Engineer: What are we binding? The label says a putative zinc ribbon domain-containing protein from bacteria, and the sequence may be only one domain of it.
Target sequence: MEERKFCQCCGMPLDKPADAGTEANGSPSADYCRYCYQKGAFTAPDATMDDIIAFNLKFNAENGHPFGPQEEAEKMMRSWFPTLKRWQKA
Starting nanobody: QVQLVESGGGLVQSGDSLRLSCTASGRTASLAVMGWYRQAPGKRRELVADIIFESSTNYADSVKGRFTISRDNTKDTVYLQMNSLKPEDTAVYYCNAEIFFLRTQYWGKGTQVTVSS

In silico complex, binder last:
């Protein structure tokens, strides 16, 4: 059983090969999902961590709270997202 | 629920331009991908172009340099500017959208584009 992996930008689980983004040469990304990373580049290169959290919360509210109540989901992401590769300080 | 309504199709001459529009309504805040597919009679439906959010674009090789996709999220609308149209571009063009994370896809009813020689 492989350890479950998550998109290092938006936190989406990478459960299926089709979930992976693509590197410049077309190979699947090990770190990022297809919504966040295409052809070796972020799809929203200017987005901040706060922007991504806000998008995820809008998704959560609109789709029946698959991440749990809004306050709980926000706290989880604000604690977790700083550890993701895209949002770590250089 | 997301509904997609296409417009802008029609009959044009070879070399002409057309601009297709597709407006999404309903629960649209979660649409990660919007795009265009086309299907000519007797052929499989094929990707023409898609755009992820407002900046990451993909095009079929047969339309690169002639077609441009763009997206205005304030209007929940995706556009396909089709320049230098050829008879082989004749098809029904379908708008497509995909929900982030859930990956649910929605399809428009299509708009006919016919390019005469």
């Amino acid at each position: 059983m492989e350890e479950r992996k998550f998109c290092q930008c938006c936190g989406m689980p990478l459960d299926k090969p089709a979930d992976a983004g693509t590197e410049a040469n077309g190979s699947p990304s090990a770190d990022y999902c297809r919504y966040c990373y295409q052809k070796g580049a972020f799809t929203a290169p200017d987005a901040t961590m706060d922007d991504i959290i806000a998008f995820n919360l809008k998704f959560n509210a609109e789709n029946g709270h698959p991440f749990g109540p809004q306050e709980e989901a926000e706290k989880m992401m604000r604690s977790w997202f700083p550890t993701l590769k895209r949002w770590q300080k250089a | 629920q997301v509904q997609l309504v296409e417009s802008g199709g029609g009959l044009v001459q070879s070399g002409d331009s057309l601009r297709l529009s597709c407006t999404a309504s309903g629960r649209t805040a979660s649409l990660a991908v919007m795009g265009w597919y086309r299907q000519a009679p007797g052929k499989r439906r094929e990707l023409v172009a898609d755009i992820i959010f407002e900046s990451s674009t993909n095009y079929a090789d047969s339309v690169k340099g002639r077609f441009t996709i763009s997206r205005d999220n304030t209007k929940d609308t995706v556009y396909l500017q089709m320049n230098s149209l050829k008879p082989e571009d004749t098809a029904v063009y379908y708008c497509n959208a995909e929900i982030f994370f859930l990956r649910t896809q929605y399809w428009g009813k299509g708009t006919q584009v016919t390019v005469s020689s």

Analyst: Yes, that is the target, and the binder is a single-domain antibody numbered sequentially along its chain. The target's site combines helical residues (Ala18, Asp19, Phe55, Asn56, Lys58, Phe59, Glu62, Asn63) with loop residues (Cys10, Met12, Pro13, Arg34, Tyr35, Gln38, Lys39, Thr43, Ala44, Phe67). It is a mix of aromatic surface and charges of both signs.

Engineer: How firm is the evidence?

Analyst: Structures and outcomes alike are computed, not measured; each verdict is a prediction resting on a modelled interface. Each step is compared with the working design, which for now is the starting nanobody.

Engineer: Step one is Thr57Asp, in CDR2. The binder's Thr57 only grazes the target's Lys39. Is the Thr57Asp variant a weaker or stronger partner for the target?

Analyst: Apparently neither: predicted binding is about the same, and the working design stays as it was. Asp57 makes a backbone hydrogen bond to the target's Lys39, while the binder's Thr28 loses its backbone hydrogen bond to Glu62. One contact gained for one lost probably explains the standstill.

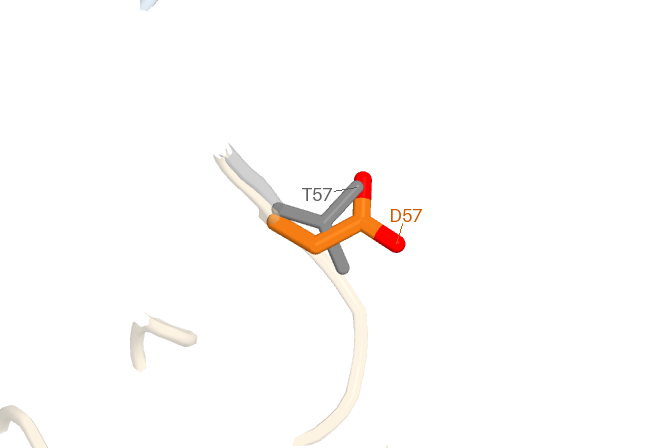
Close-up of Thr57Asp, old side chain gray and new one orange; target residues are blue in these views, but none is close enough to be drawn here. Throughout, dashed lines are the polar contacts of just the one model drawn; the discussion ignores those that don't recur across predictions.

Engineer: Next, Arg103Leu in CDR3. Arg103 forms a salt bridge with the target's Asp19. How does Arg103Leu alter the way the binder recognises the target?

Analyst: Recognition worsens greatly, by the prediction, so Arg103 stays. The model offers no trustworthy placement for Leu103. The likely reason is charge: leucine has none to pair with Asp19.

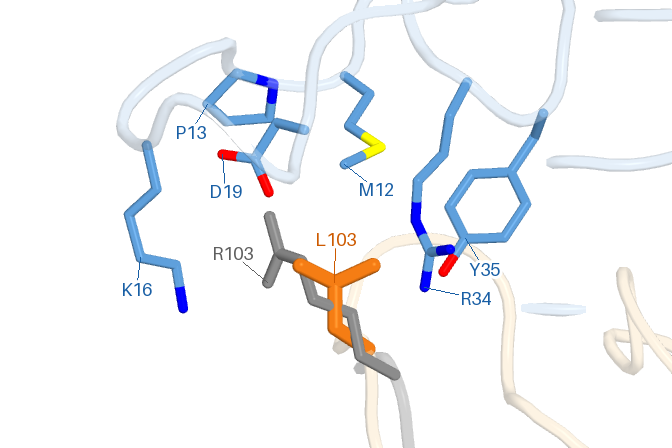
Close-up of Arg103Leu, with the target's Met12, Pro13, Lys16, Asp19, Arg34 and Tyr35.

Engineer: Now Phe101Val, also in CDR3. Phe101 packs against the target's Met12, Pro13, Phe59 and Phe67. Does Phe101Val cost us anything in binding to the target?

Analyst: Yes, a large predicted loss, and the mutation is dropped. Val101 has no reliable modelled position, so its contacts can't be read. Valine is much smaller, and probably cannot cover the same four residues.

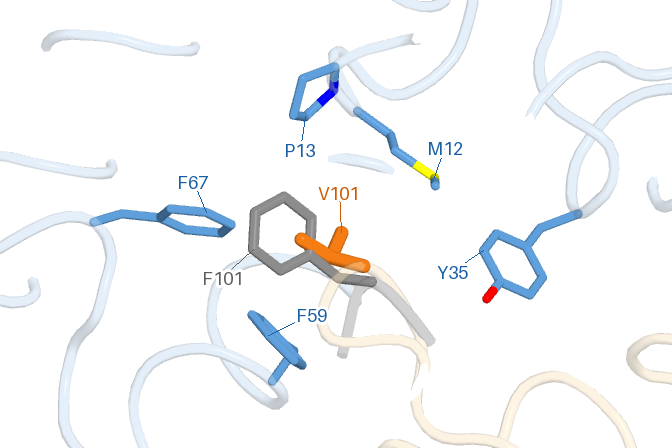
Close-up of Phe101Val, with the target's Met12, Pro13, Tyr35, Phe59 and Phe67.

Engineer: This step combines Asn58Gln + Phe101Leu + Leu102Val. Asn58, in CDR2, hydrogen-bonds the target's Lys39; Phe101 has the packing just described; its neighbour Leu102 packs on Phe59 and Asn63. Is the variant a weaker or stronger partner?

Analyst: Much weaker, it is predicted, and none of the three is kept. The model is unsure where all three new side chains sit. Both CDR3 changes shrink the side chain, which may cost packing, but the blame can't be divided among the three.

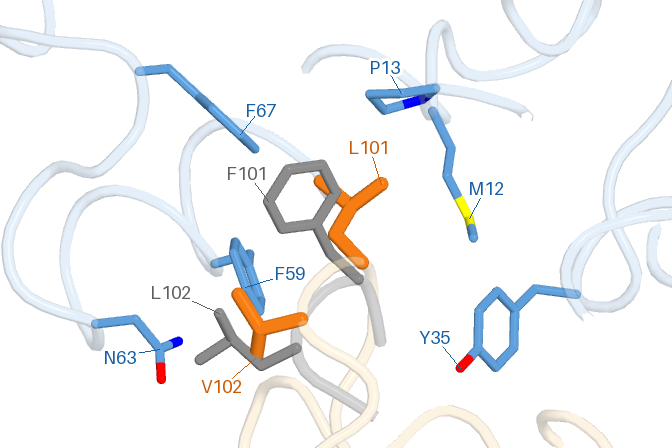
Close-up of Phe101Leu and Leu102Val, with the target's Met12, Pro13, Tyr35, Phe59, Asn63 and Phe67.

Engineer: On to Phe100Tyr in CDR3. Phe100 sits among the target's Cys10, Met12, Tyr35, Phe55 and Phe59. How does Phe100Tyr alter recognition?

Analyst: Recognition improves, the prediction says, and Phe100Tyr joins the working design. Tyr100 still packs on Cys10, Tyr35, Phe55 and Phe59, and gains a hydrogen bond to the target's Asn56. The likely benefit is a polar group added without giving up the aromatic ring. It outweighs two losses in CDR1: Thr28's backbone hydrogen bond to Glu62 and Ser30's packing on Phe59.

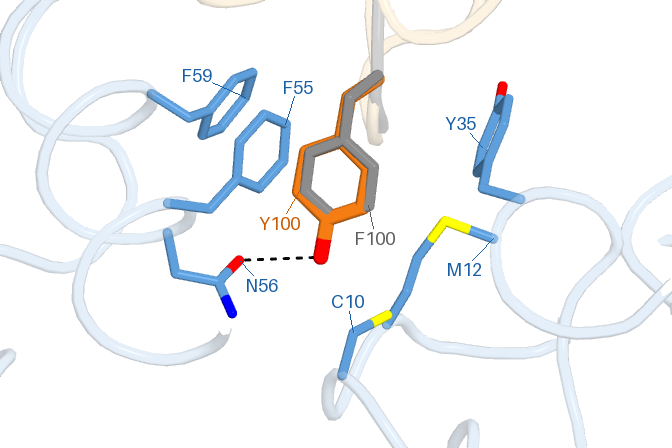
Close-up of Phe100Tyr, with the target's Cys10, Met12, Tyr35, Phe55, Asn56 and Phe59.

Engineer: Another triple: Ser30Thr + Asn58Asp + Ile99Tyr. Ser30, in CDR1, hydrogen-bonds the target's Glu62 and Asn63, and its backbone also bonds Glu62. Asn58 hydrogen-bonds Lys39. Ile99, in CDR3, just grazes Tyr35 and Phe59. Does the set cost us anything in binding?

Analyst: No, it is expected to gain binding, and all three mutations are carried forward. Thr30 now packs on the target's Phe55, Lys58 and Phe59; Asp58 forms a salt bridge with Lys39; Tyr99 packs on Phe59 and Asn63 and hydrogen-bonds Glu62 and Asn63. The new charge pair and the larger aromatic side chain both plausibly help, but this step can't say which mutation earns the gain.

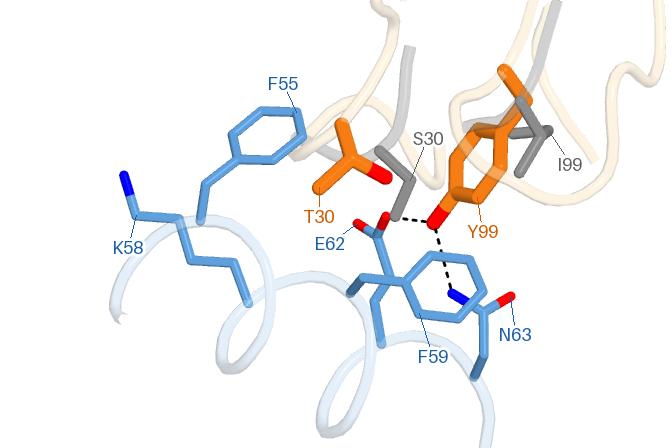
Close-up of Ser30Thr and Ile99Tyr, with the target's Phe55, Lys58, Phe59, Glu62 and Asn63.

Engineer: Ala32Phe, in CDR1. Ala32 is a small residue packed against the target's Tyr35. Is the Ala32Phe variant a weaker or stronger partner?

Analyst: Far weaker, it is predicted, so Ala32 remains. Phe32 finds no dependable position in the model. Phenylalanine is far bulkier than alanine, so the likely problem is lack of room.

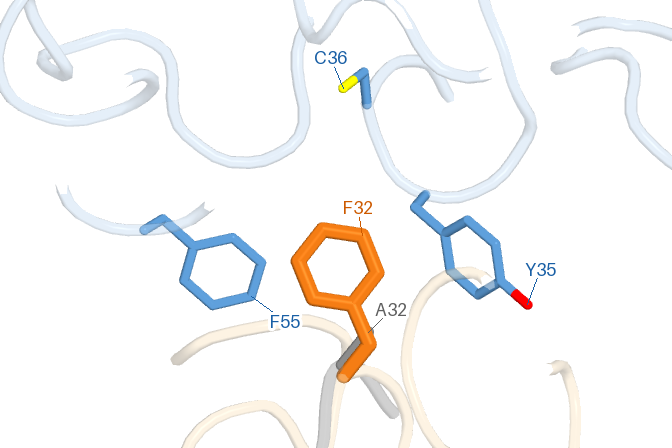
Close-up of Ala32Phe, with the target's Tyr35, Cys36 and Phe55.

Engineer: Glu98Asn, in CDR3. Glu98 forms a salt bridge with the target's Arg34, and both hydrogen-bonds and packs on Tyr35. How does Glu98Asn alter recognition?

Analyst: The computed recognition worsens severely, and Glu98 is retained. Asn98's placement is too uncertain to read contacts from. Asparagine is polar but neutral, so it probably fails by leaving Arg34 without its charge partner.

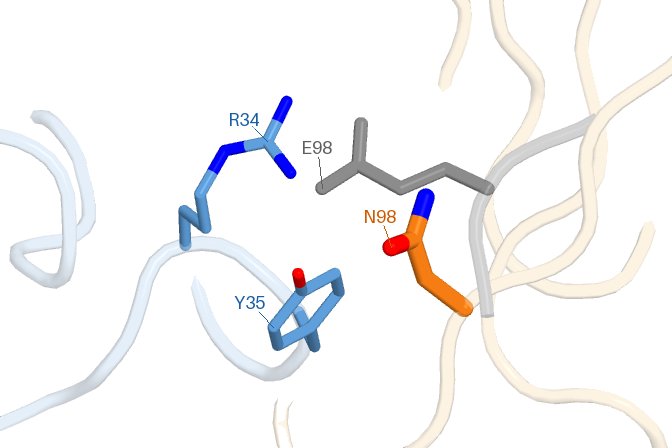
Close-up of Glu98Asn, with the target's Arg34 and Tyr35.

Engineer: Back to position 101, with Phe101Arg. Phe101 still packs on the target's Met12, Pro13, Phe59 and Phe67. Does putting a charged residue there cost us anything?

Analyst: No, the prediction is a gain in binding, and Phe101Arg enters the working design. Arg101 packs on the same four target residues, so its long side chain evidently still covers them in the model. The contacts don't explain why it does better than phenylalanine.

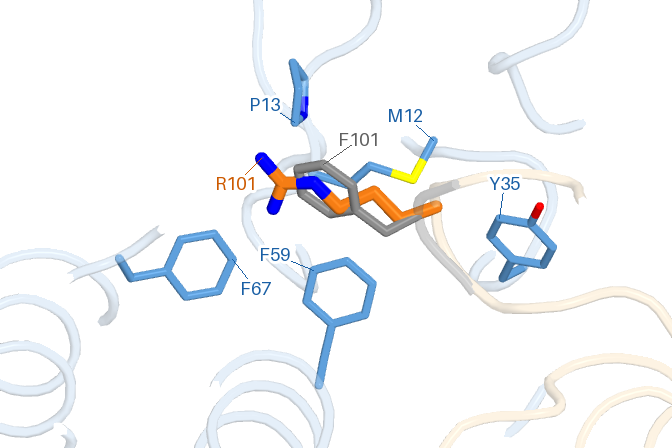
Close-up of Phe101Arg, with the target's Met12, Pro13, Tyr35, Phe59 and Phe67.

Engineer: Tyr99Lys next. Tyr99 packs on the target's Phe59 and Asn63 and hydrogen-bonds Glu62 and Asn63. Is the Tyr99Lys variant a weaker or stronger partner?

Analyst: Weaker, by the prediction, so Tyr99 stays. Lys99 forms a salt bridge with the target's Glu62, and Thr30 gains hydrogen bonds to that same residue. But Tyr99's packing on Phe59 and Asn63 is gone, and the new charge pair probably doesn't make up for the lost aromatic ring.

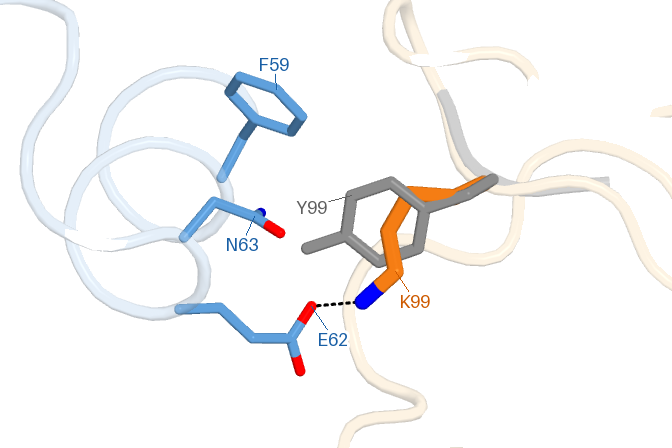
Close-up of Tyr99Lys, with the target's Phe59, Glu62 and Asn63.

Engineer: A triple: Thr57Trp + Tyr100Val + Arg101Met. Thr57 brushes the target's Lys39. Tyr100 packs on Cys10, Met12, Tyr35, Phe55 and Phe59 and hydrogen-bonds Asn56. Arg101 packs on Met12, Pro13, Phe59 and Phe67. How does the set alter recognition?

Analyst: Recognition is predicted to worsen badly, and all three are rejected. None of the new residues has a position worth interpreting. Valine lacks both the ring and the polar group of Tyr100, a plausible contributor, though the three effects can't be separated.

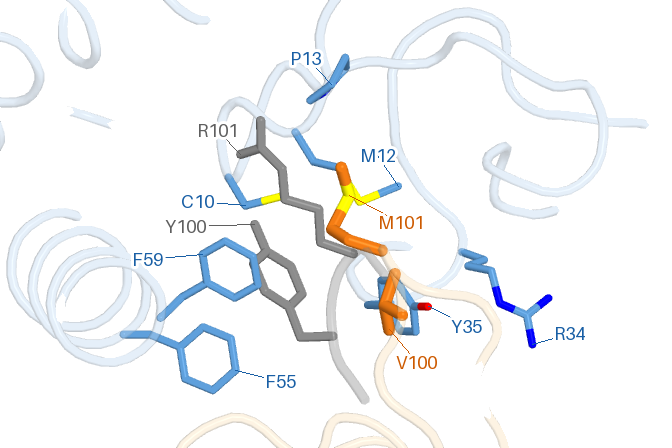
Close-up of Tyr100Val and Arg101Met, the variant laid onto the earlier design's pose, with the target's Cys10, Met12, Pro13, Arg34, Tyr35, Phe55 and Phe59.

Engineer: Phe53Val, in CDR2. Phe53 packs on the target's Tyr35 and Phe55. Does Phe53Val cost us anything in binding?

Analyst: No cost; binding is predicted to hold at about the same level. With no gain either, the working design keeps Phe53. Val53 packs on the target's Thr43 instead, Glu54 reaches Ala44, and Ser55 gains a backbone-to-backbone hydrogen bond with Thr43. These new contacts probably offset the lost aromatic packing.

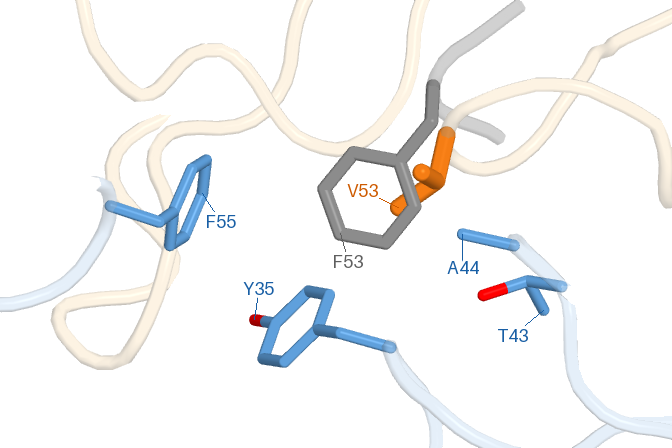
Close-up of Phe53Val, with the target's Tyr35, Thr43, Ala44 and Phe55.

Engineer: Now Ser55Phe + Glu98Ser + Tyr99Pro. Ser55, in CDR2, hydrogen-bonds the backbone of the target's Thr43. Glu98 holds Arg34 and Tyr35, and Tyr99 holds Phe59, Glu62 and Asn63. Is this variant a weaker or stronger partner?

Analyst: Much weaker, the model predicts, and nothing is carried forward. It can't place any of the three replacements with confidence. Serine has no charge to pair with Arg34, which fits the Glu98Asn result, but the other two mutations may also do harm.

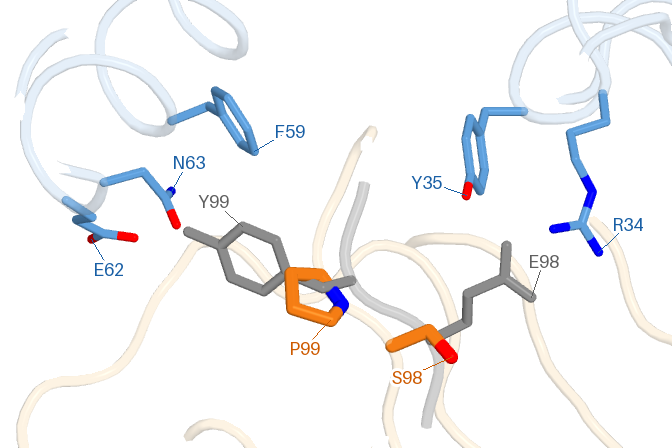
Close-up of Glu98Ser and Tyr99Pro, with the target's Arg34, Tyr35, Phe59, Glu62 and Asn63.

Engineer: Arg27Ser, in CDR1. Arg27 packs on the target's Glu62, hydrogen-bonds its backbone, and also hydrogen-bonds Asn63. How does Arg27Ser alter recognition?

Analyst: It worsens sharply in the prediction, and Arg27 is kept. Ser27 has no settled place in the model. Serine is much shorter and uncharged, so it probably can't replace what arginine does beside Glu62.

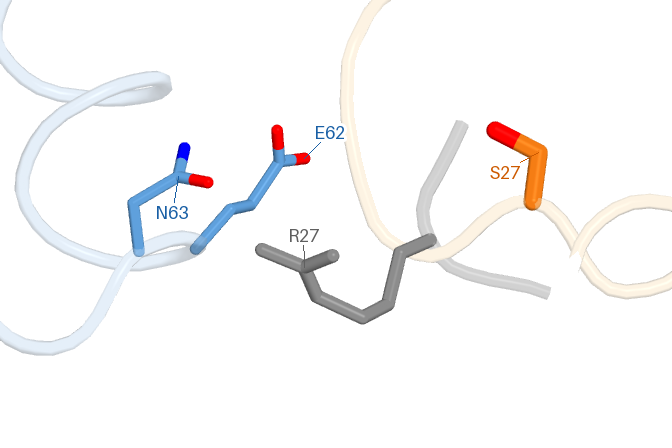
Close-up of Arg27Ser, with the target's Glu62 and Asn63.

Engineer: Arg101Ile returns to the residue that packs on the target's Met12, Pro13, Phe59 and Phe67. Does Arg101Ile cost us anything?

Analyst: Yes, much of the predicted binding is lost, so Arg101 stays. Ile101 keeps Met12 and Phe59 but no longer packs on Pro13 or Phe67. As with Phe101Val, the likely fault is a side chain too small to span the patch.

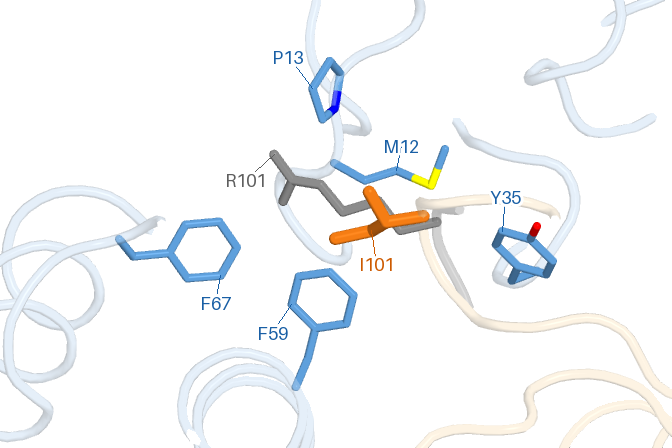
Close-up of Arg101Ile, with the target's Met12, Pro13, Tyr35, Phe59 and Phe67.

Engineer: Thr30Arg, in CDR1. Thr30 packs on the target's Phe55, Lys58 and Phe59. Is the Thr30Arg variant a weaker or stronger partner?

Analyst: Far weaker, it is predicted, and Thr30 remains. Arg30 keeps all three packing contacts and even hydrogen-bonds the backbone of Phe55. However, it brings a positive charge close to the target's Lys58, and that repulsion is the likely culprit.

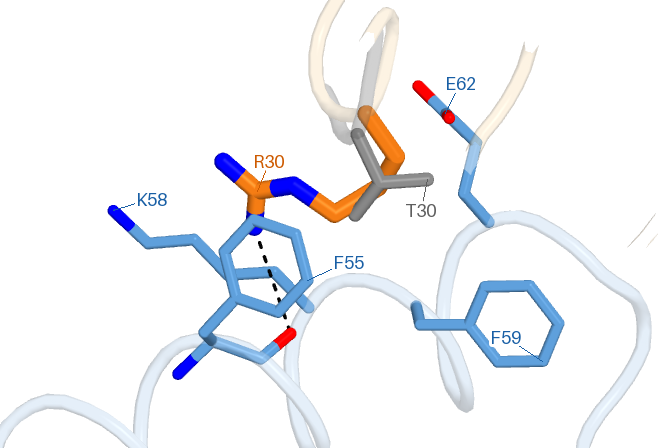
Close-up of Thr30Arg, with the target's Phe55, Lys58, Phe59 and Glu62.

Engineer: Ile52Val + Ser56Thr + Tyr100Phe. In CDR2, Ile52 packs on the target's Tyr35, Gln38 and Thr43, and Ser56 packs on Thr43. Tyr100 has its ring contacts and the hydrogen bond to Asn56. How does this set alter recognition?

Analyst: The modelled recognition worsens greatly, and all three are turned down. Val52 no longer packs on Gln38, Thr56 still packs on Thr43, and Phe100 loses the hydrogen bond to Asn56 along with the packing on Met12. Losing tyrosine's polar group probably hurts, in line with the gain from Phe100Tyr, but the shares remain unknown.

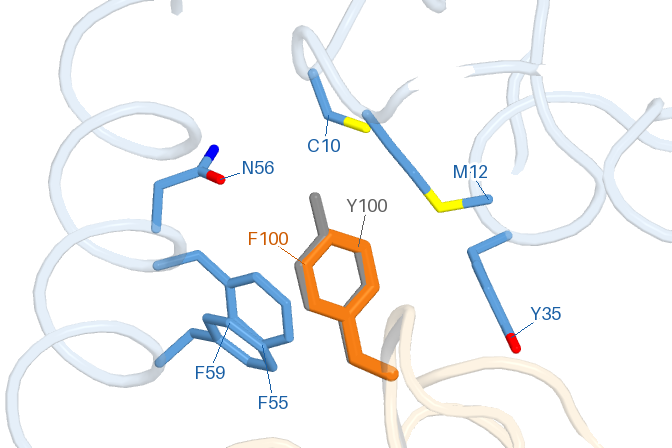
Close-up of Tyr100Phe, with the target's Cys10, Met12, Tyr35, Phe55, Asn56 and Phe59.

Engineer: Tyr99Val. Tyr99 packs on the target's Phe59 and Asn63 and hydrogen-bonds Glu62 and Asn63. Does Tyr99Val cost us anything in binding?

Analyst: Yes, some binding is lost, according to the prediction, and Tyr99 is kept. Val99 merely skims the target's Tyr35. Leu102 picks up packing on Asn63, but Arg27 loses its hydrogen bond there. Valine has neither an aromatic ring nor a polar group, which probably explains the drop.

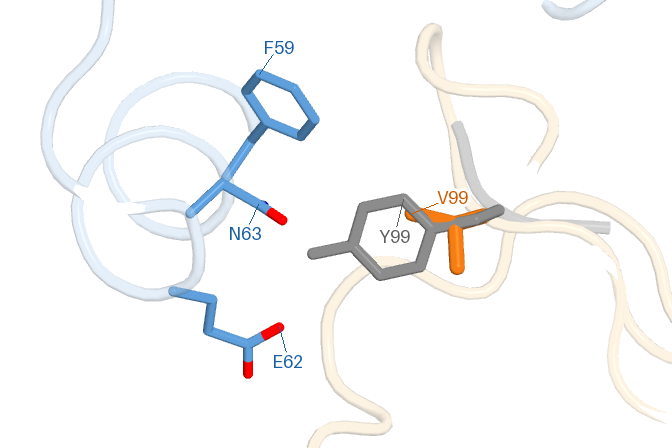
Close-up of Tyr99Val, with the target's Phe59, Glu62 and Asn63.

Engineer: Which design stands as the overall best?

Analyst: The one carrying Ser30Thr + Asn58Asp + Ile99Tyr + Phe100Tyr + Phe101Arg. It is predicted to bind far more strongly than the starting nanobody, though whether it really binds is unknown.
Final design: QVQLVESGGGLVQSGDSLRLSCTASGRTATLAVMGWYRQAPGKRRELVADIIFESSTDYADSVKGRFTISRDNTKDTVYLQMNSLKPEDTAVYYCNAEYYRLRTQYWGKGTQVTVSS

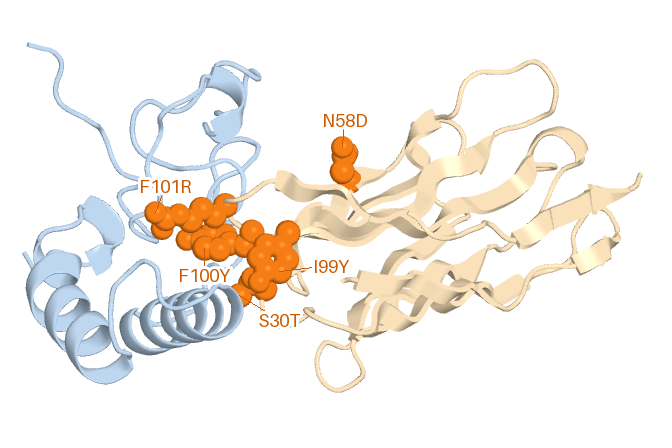
The whole final complex, target pale blue and binder pale orange, with the side chains that differ from the start shown as orange spheres.

Engineer: So what does this target want from a binder?

Analyst: The predictions favor charges matched to the target's own. Glu98 faces Arg34, and Arg27 sits at Glu62; single mutations that remove either charge are predicted to be very costly. Arg103 also matters: it pairs with Asp19 at the start and hydrogen-bonds Ala18's backbone in the final model. Asp58 pairs with Lys39, though its benefit is seen only alongside other mutations.

Engineer: And the aromatic surface?

Analyst: They favor tyrosine at 99 and 100, where a ring meets Phe59 and a polar group reaches Asn63 or Asn56. The case at 100 rests on one clean swap; at 99, lysine and valine each do worse alone. Position 101 wants a side chain long enough to cover Met12, Pro13, Phe59 and Phe67. Arginine is predicted best there, for reasons the contacts leave open, while valine and isoleucine fall well short.

Engineer: What should a designer avoid?

Analyst: Bulk at 32, where alanine fits against Tyr35, and positive charge at 30, near Lys58. Positions 53 and 57 look more tolerant, since Phe53Val and Thr57Asp each leave predicted binding about level. Positions 52, 55, 56 and 102 change only in combinations, so their own preferences remain open.